Interviewer: The target is a DNA-binding protein from Nitrospirota, possibly a single domain of it: MVETIENKQDREAMAVEEMKRASDELRSARVLYDNKLYFKSASSAYYAVYHSAKALLLLKGIAPKSHEGVERMFALHYIRSGEIEIQIGKTIGKLMKMREEADYYPEVPFEKNETLSAIKMATAFVRTARERIKEKNFT

The starting binder is a nanobody: QVQLVESGGGLVQSGDSLRLSCTASGRIDDFLYIGWYRQAPGKRRELVADIWFGDDAYYADSVKGRFTISRDNTKDTVYLQMNSLKPEDTAVYYCNAFDVLLISDYWGKGTQVTVSS

In silico complex, binder last:
Amino acid sequence: MVETIENKQDREAMAVEEMKRASDELRSARVLYDNKLYFKSASSAYYAVYHSAKALLLLKGIAPKSHEGVERMFALHYIRSGEIEIQIGKTIGKLMKMREEADYYPEVPFEKNETLSAIKMATAFVRTARERIKEKNFT
Amino acid sequence: QVQLVESGGGLVQSGDSLRLSCTASGRIDDFLYIGWYRQAPGKRRELVADIWFGDDAYYADSVKGRFTISRDNTKDTVYLQMNSLKPEDTAVYYCNAFDVLLISDYWGKGTQVTVSS
């Protein structure tokens, strides 16, 4: 379910790659939004959050293998500790639900405003994750 | 490295208008949003307005109906039109943008707006 990553340089390299994936997902969410593909746009917004949450967990040597594992471990290690504001931390759960709806029920419409809200929440989360990684001053 | 330069601040009387400009050294179309924050003495910096891709704008309740944010991608500039100014609008106004490719927040140095009675 959850692996630990012992080597510090490996943790940092993996976190950098996860943040690159998060950036790519935000870009995808914008492109999909601009093309009115709101289901897939909201799903990409979730994956941006997912990857940036994984990056933060990697800084603590934690590598969950499932979406539910990421949500649980992030709540335990970042939200309950008070390291990340509760409203930012709630983003994972909110967008995970939206991702499930977008992936399992593609015929259920996502509206423009809901999708933009998802992108805004994801942007705030990714920004917060990047700031914390920069504060760690890793090598 | 993107730089944001604000202009258009000044001293005006209650009821007057001002137009702030924020010019970026790079393409503003690369940002998910550009916006304005303000900070009055002794207060926390607060979001005033921002504009997202697709020209979606948000306004703080205290400025709705009086302020308008817009952008001109050809000049890489975002504008804040401030009408019906009140003394409580007195603050340093900061331009802010988020570059998704670099995952970086950029801030201008600020421009002072002072509204006298």

Where do they meet?

Designer: On the target's helices, along one stretch from M19 to D34 and another from L116 to K134. Hydrophobic residues such as L26, L116 and I119 lie among many positive ones, including R27, R30, K120, R127 and R130. All three nanobody CDR loops touch this surface. Numbering is sequential along each chain, with no antibody scheme. Every structure and verdict on binding here comes from computation, not measurement.

Interviewer: How does the candidate F31→R + L101→Q fare?

Designer: It ranks far worse than the start, which remains the baseline. F31 in CDR1 has a backbone hydrogen bond with target R30, and L101 in CDR3 grazes target S23 and R27. The candidate cannot be placed reliably on the target. An arginine near R30 may be repelled, but the effects of the two substitutions cannot be separated.

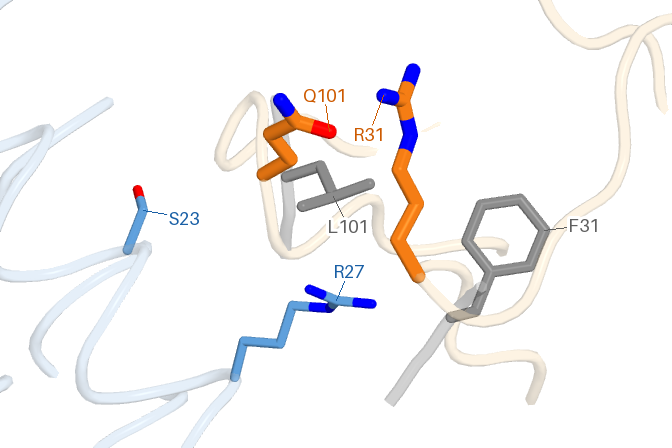
F31→R + L101→Q, with old side chains in gray, new ones in orange, and target S23 and R27 in blue. Throughout, dashed lines are the polar contacts of just the one model drawn; the description keeps to bonds found in a majority of the models.

Interviewer: What about I103→L?

Designer: It is superior by the score and becomes the baseline. Either side chain at this CDR3 position rests against target M19, S23, V126 and R130, so the contacts alone do not explain the gain. Leucine branches farther from the backbone and may fit that surface more comfortably.

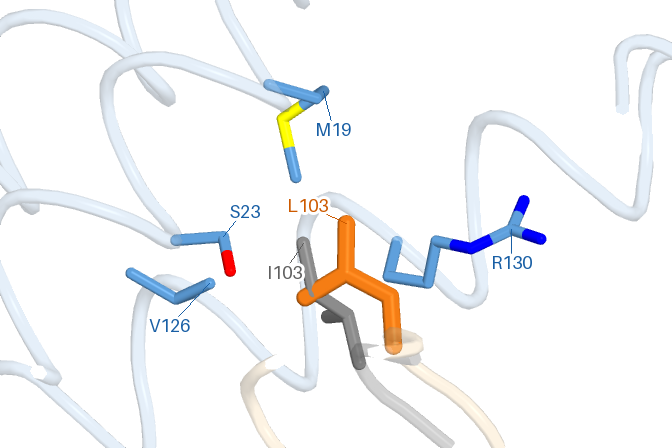
I103→L beside target M19, S23, V126 and R130.

Interviewer: And F53→A?

Designer: The calculation strongly disfavors it, so F53 stays. This CDR2 ring lies against target R30, Y33, L116 and I119, and with alanine no dependable binding arrangement emerges. A methyl group probably cannot cover the largely hydrophobic patch that the ring spans.

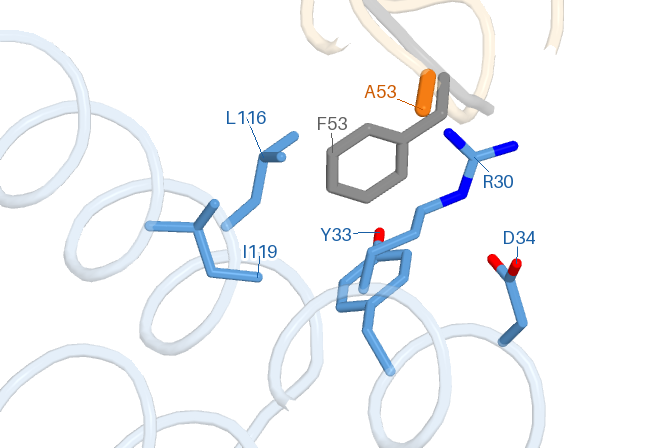
F53→A overlaid on the earlier design's pose, with target R30, Y33, D34, L116 and I119.

Interviewer: What happens with L101→D + S104→E?

Designer: The modelled interface improves, and both CDR3 substitutions join the baseline. L101 merely leans on target R27, whereas D101 forms a salt bridge with it. S104 has no lasting contact, whereas the longer E104 makes salt bridges with target R130 and K134. Pairing acids with these positive side chains plausibly explains the gain, though neither substitution is tested alone.

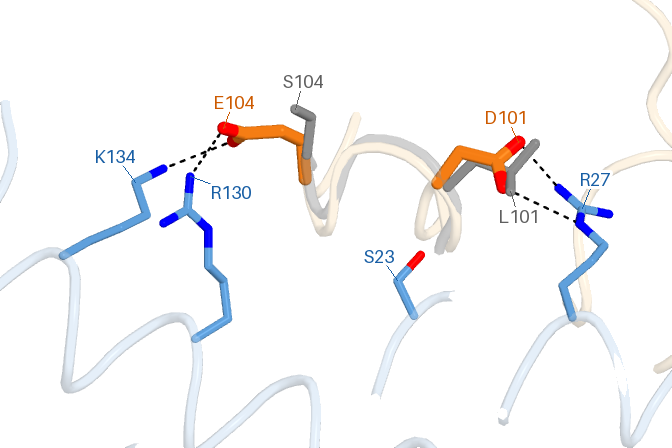
L101→D + S104→E with target S23, R27, R130 and K134.

Interviewer: How does D56→Y + L103→N compare?

Designer: It is expected to be a much weaker binder, and the baseline stands. D56 in CDR2 touches target L116 and pairs with the charge of K120. Binder L103 covers the patch around target M19 and V126 and has a backbone hydrogen bond with R130. The candidate's placement is uncertain. Losing the salt bridge, putting a polar amide against nonpolar surface, or both could be responsible.

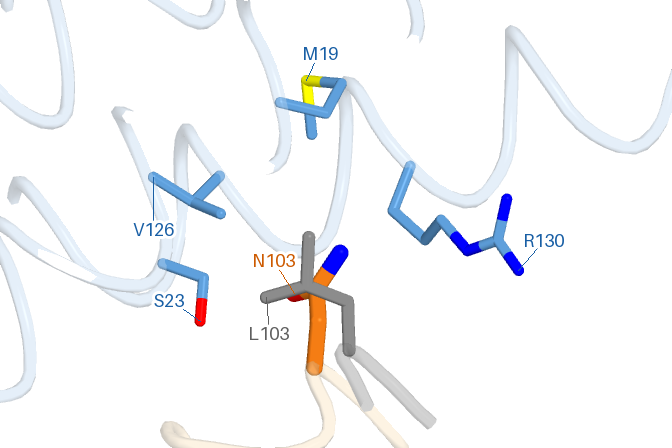
L103→N overlaid on the earlier design's pose, with target M19, S23, V126 and R130.

Interviewer: What does W52→D do?

Designer: It is far inferior by the score and is dropped. W52 in CDR2 sits against target K120 and T123, and the aspartate version has no trustworthy pose. An acid near a lysine may look attractive, but the broad ring probably supplies packing that a short, charged side chain cannot replace.

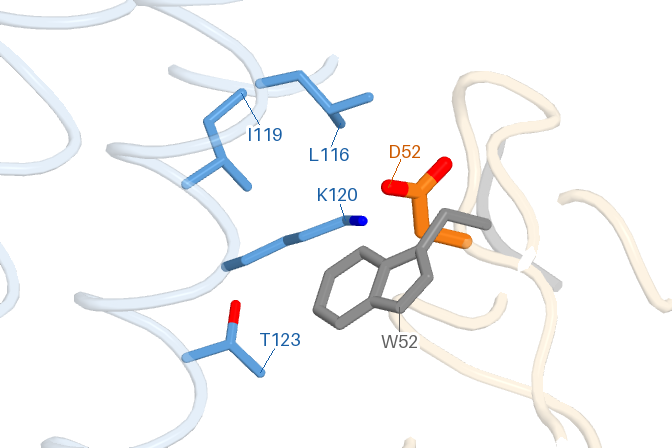
W52→D overlaid on the earlier design's pose, with target L116, I119, K120 and T123.

Interviewer: And D29→S + Y33→V, in the binder's CDR1?

Designer: The ranking is about the same, so the baseline is kept. S29 retains the backbone hydrogen bond with target R30 but loses the salt bridge. Binder Y33 contacts target T123 and hydrogen-bonds to R127, while valine only brushes R127. Elsewhere, binder Y37 loses its hydrogen bond to R127, binder N96 gains one, and D101 adds a backbone hydrogen bond with target S23. These changes may offset each other.

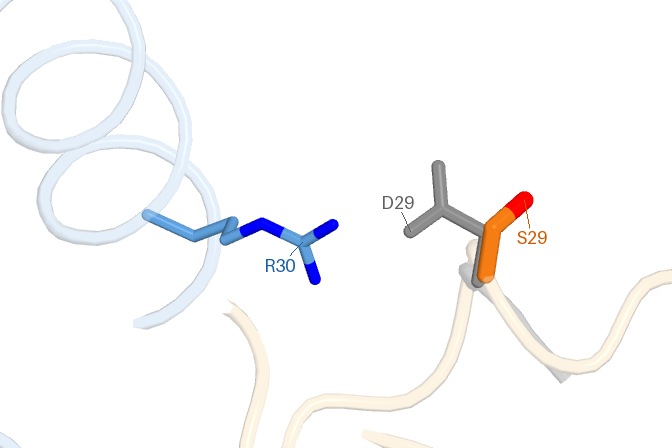
D29→S beside target R30.

Interviewer: What comes of G54→N + V100→H?

Designer: This candidate is favored by the calculation and becomes the baseline. In CDR2, glycine has no persistent contact, while N54 reaches target L116. In CDR3, H100 keeps valine's packing against target L26 and R27 and its backbone hydrogen bond with S23. Binder D101 also gains a backbone hydrogen bond with S23, though L103 loses touch with target V126. The added contacts may help, but the credit belongs to the pair.

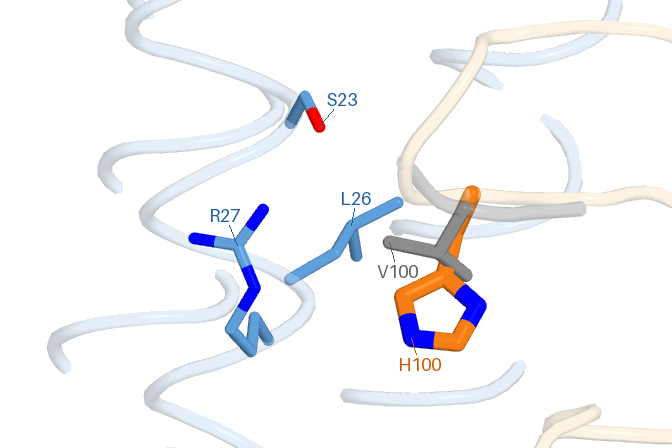
V100→H with target S23, L26 and R27.

Interviewer: How about Y33→V + A57→T?

Designer: It is roughly level by the score, and neither is kept. Valine only skims target T123 and R127, giving up tyrosine's hydrogen bond, and CDR2 position 57 has no regular target contact with either side chain. Binder L32 loses contact with T123, while D105 is no longer close to the like charge of target E131. That relief might balance the losses, or the tyrosine may contribute little.

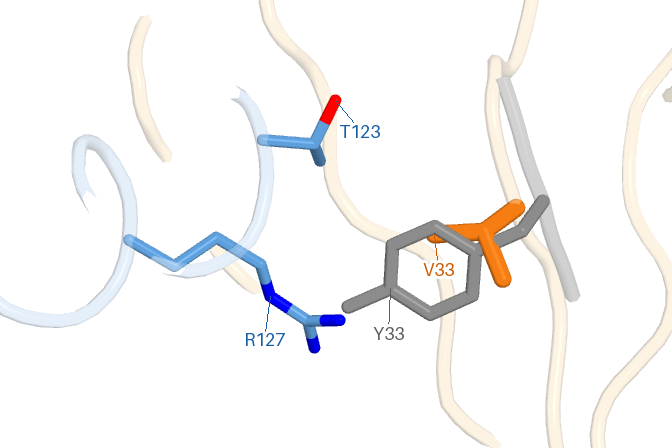
Binder Y33→V with target T123 and R127.

Interviewer: Where does D29→S + L32→M land?

Designer: It is expected to bind about as well as the baseline, which stays. The salt bridge to target R30 again disappears while the backbone hydrogen bond survives. In CDR1, L32 touches target R30 and T123, whereas methionine touches L26, I119 and T123. Binder F53, N54 and L103 gain contacts with target D34, Y33 and V126, respectively, yet the rearrangement brings no net benefit.

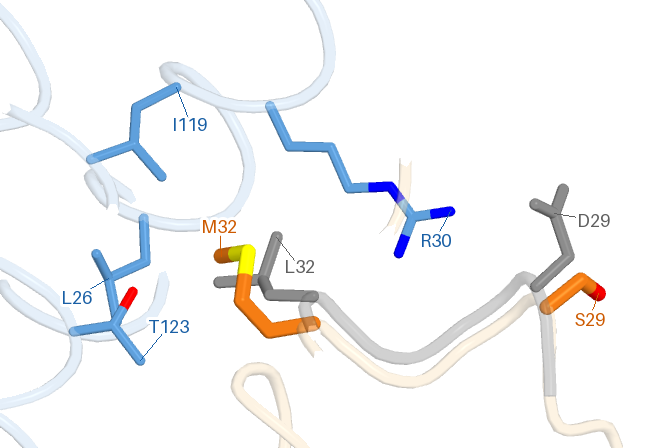
D29→S + L32→M with target L26, R30, I119 and T123.

Interviewer: And L32→M alone?

Designer: The calculation has no real preference, so L32 remains. Methionine keeps target R30 and T123 and adds L26 and I119, with the same gains at binder F53, N54 and L103. The cost of ordering a flexible side chain may cancel the extra packing. Since the outcome is similar with D29 or S29, that salt bridge also seems dispensable.

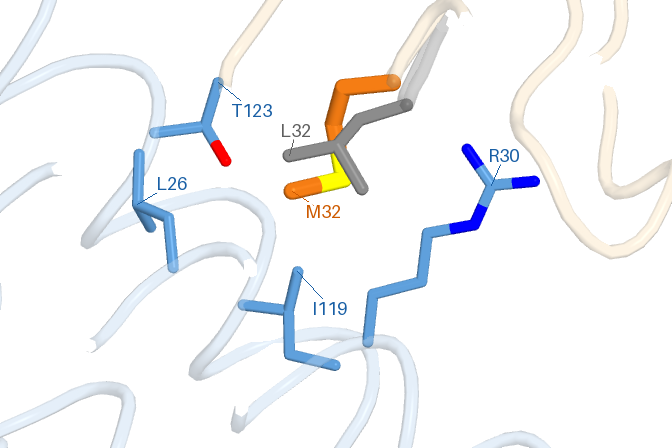
L32→M with target L26, R30, I119 and T123.

Interviewer: What is the result for D99→S?

Designer: The modelled interface deteriorates, so D99 is retained. Neither residue at this CDR3 position consistently touches the target. However, binder D101 and L103 lose their backbone hydrogen bonds with target S23 and R130, even as N54 and L103 gain packing against target Y33 and V126. The aspartate may help hold the loop in shape for its neighbors.

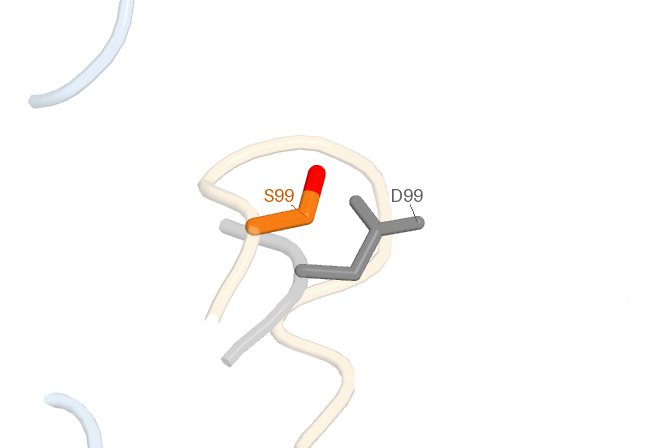
D99→S, with no target residue near enough to be drawn.

Interviewer: What about Y58→D + H100→A?

Designer: It ranks about level with the baseline and is not carried forward. Y58 in CDR2 has no stable contact, while D58 forms a salt bridge with target K120. A100 keeps the backbone hydrogen bond with target S23 and the contact with L26 but loses R27, and binder N54 picks up target Y33. A gain may cancel a loss, or both substitutions may matter little.

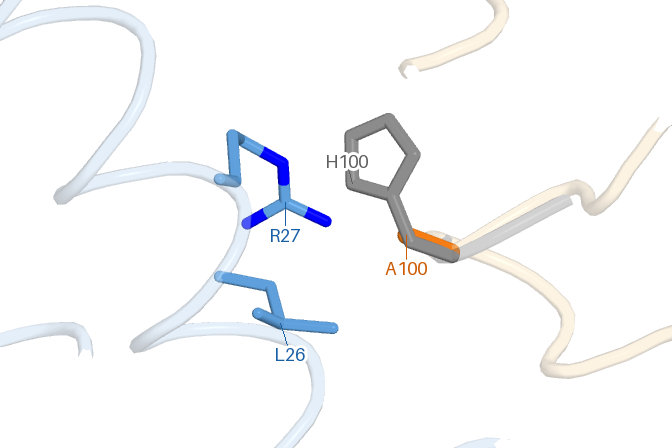
H100→A with target L26 and R27.

Interviewer: How does Y33→V do by itself?

Designer: It is essentially tied by the score, leaving the baseline unchanged. Tyrosine's packing against target T123 and hydrogen bond to R127 give way to glancing contacts, and binder L32 loses T123. With the substitution isolated, the likely reading is that this tyrosine adds little over valine.

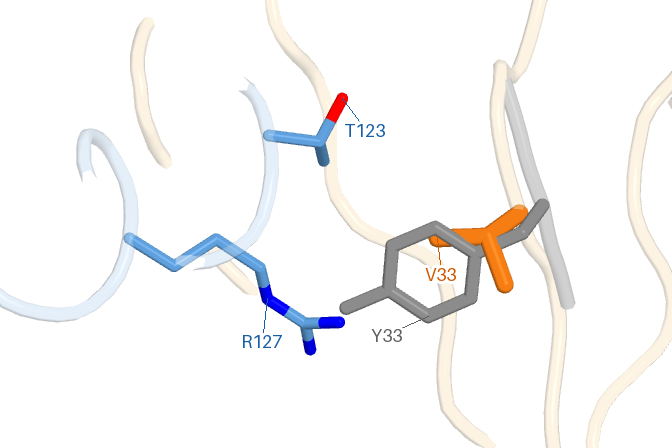
Binder Y33→V beside target T123 and R127.

Interviewer: And F53→H + N54→E?

Designer: That candidate ranks far worse and is set aside. In the baseline, F53 covers target R30, Y33, L116 and I119, with N54 also against L116. After the change, the prediction finds no convincing placement. A smaller, more polar ring and a new charge probably suit this hydrophobic patch poorly, though either could dominate.

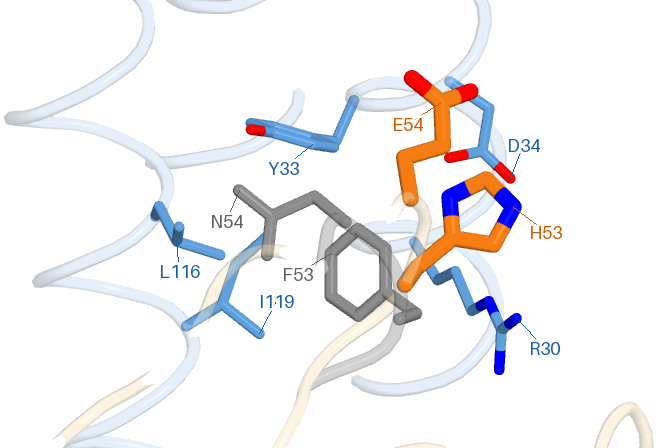
F53→H + N54→E with target R30, Y33, D34, L116 and I119.

Interviewer: Which design comes out best overall?

Designer: The one carrying G54→N + V100→H + L101→D + I103→L + S104→E. Its interface is confidently predicted, and it is expected to be a much stronger binder than the start. Its sequence is: QVQLVESGGGLVQSGDSLRLSCTASGRIDDFLYIGWYRQAPGKRRELVADIWFNDDAYYADSVKGRFTISRDNTKDTVYLQMNSLKPEDTAVYYCNAFDHDLLEDYWGKGTQVTVSS

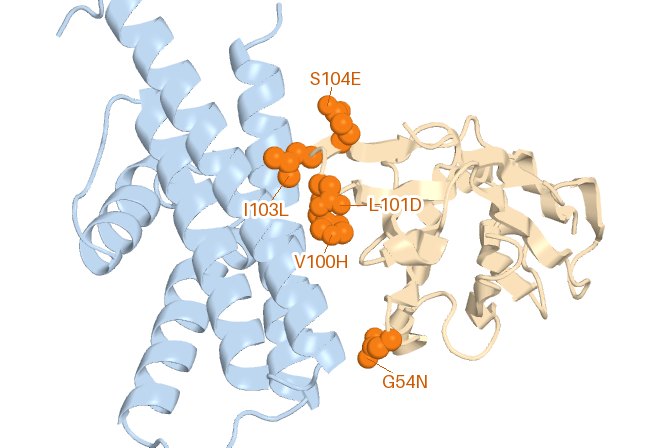
The whole final complex, with the target pale blue, the binder pale orange, and side chains that differ from the start as orange spheres.

Interviewer: So what does this target want from a binder?

Designer: The predictions favor hydrophobic packing flanked by acids. In CDR2, that means large aromatics: W52 against target K120 and T123, and F53 on the patch around target L116 and I119. In CDR3, they prefer leucine to isoleucine at 103, near target M19, and favor D101 and E104 together, facing target R27, R130 and K134. N54 and H100 are favored as a pair, although histidine does not appear essential. D99 is worth keeping, probably for loop shape.

CDR1 positions 29, 32 and 33 tolerate the substitutions tried without benefiting. The predictions argue against shrinking F53 to alanine or trading W52 for aspartate, even with a positive charge nearby. They also disfavor F31→R + L101→Q, D56→Y + L103→N and F53→H + N54→E, each only as a pair. Acids appear most useful where they reach a target arginine or lysine while leaving the main hydrophobic contacts intact.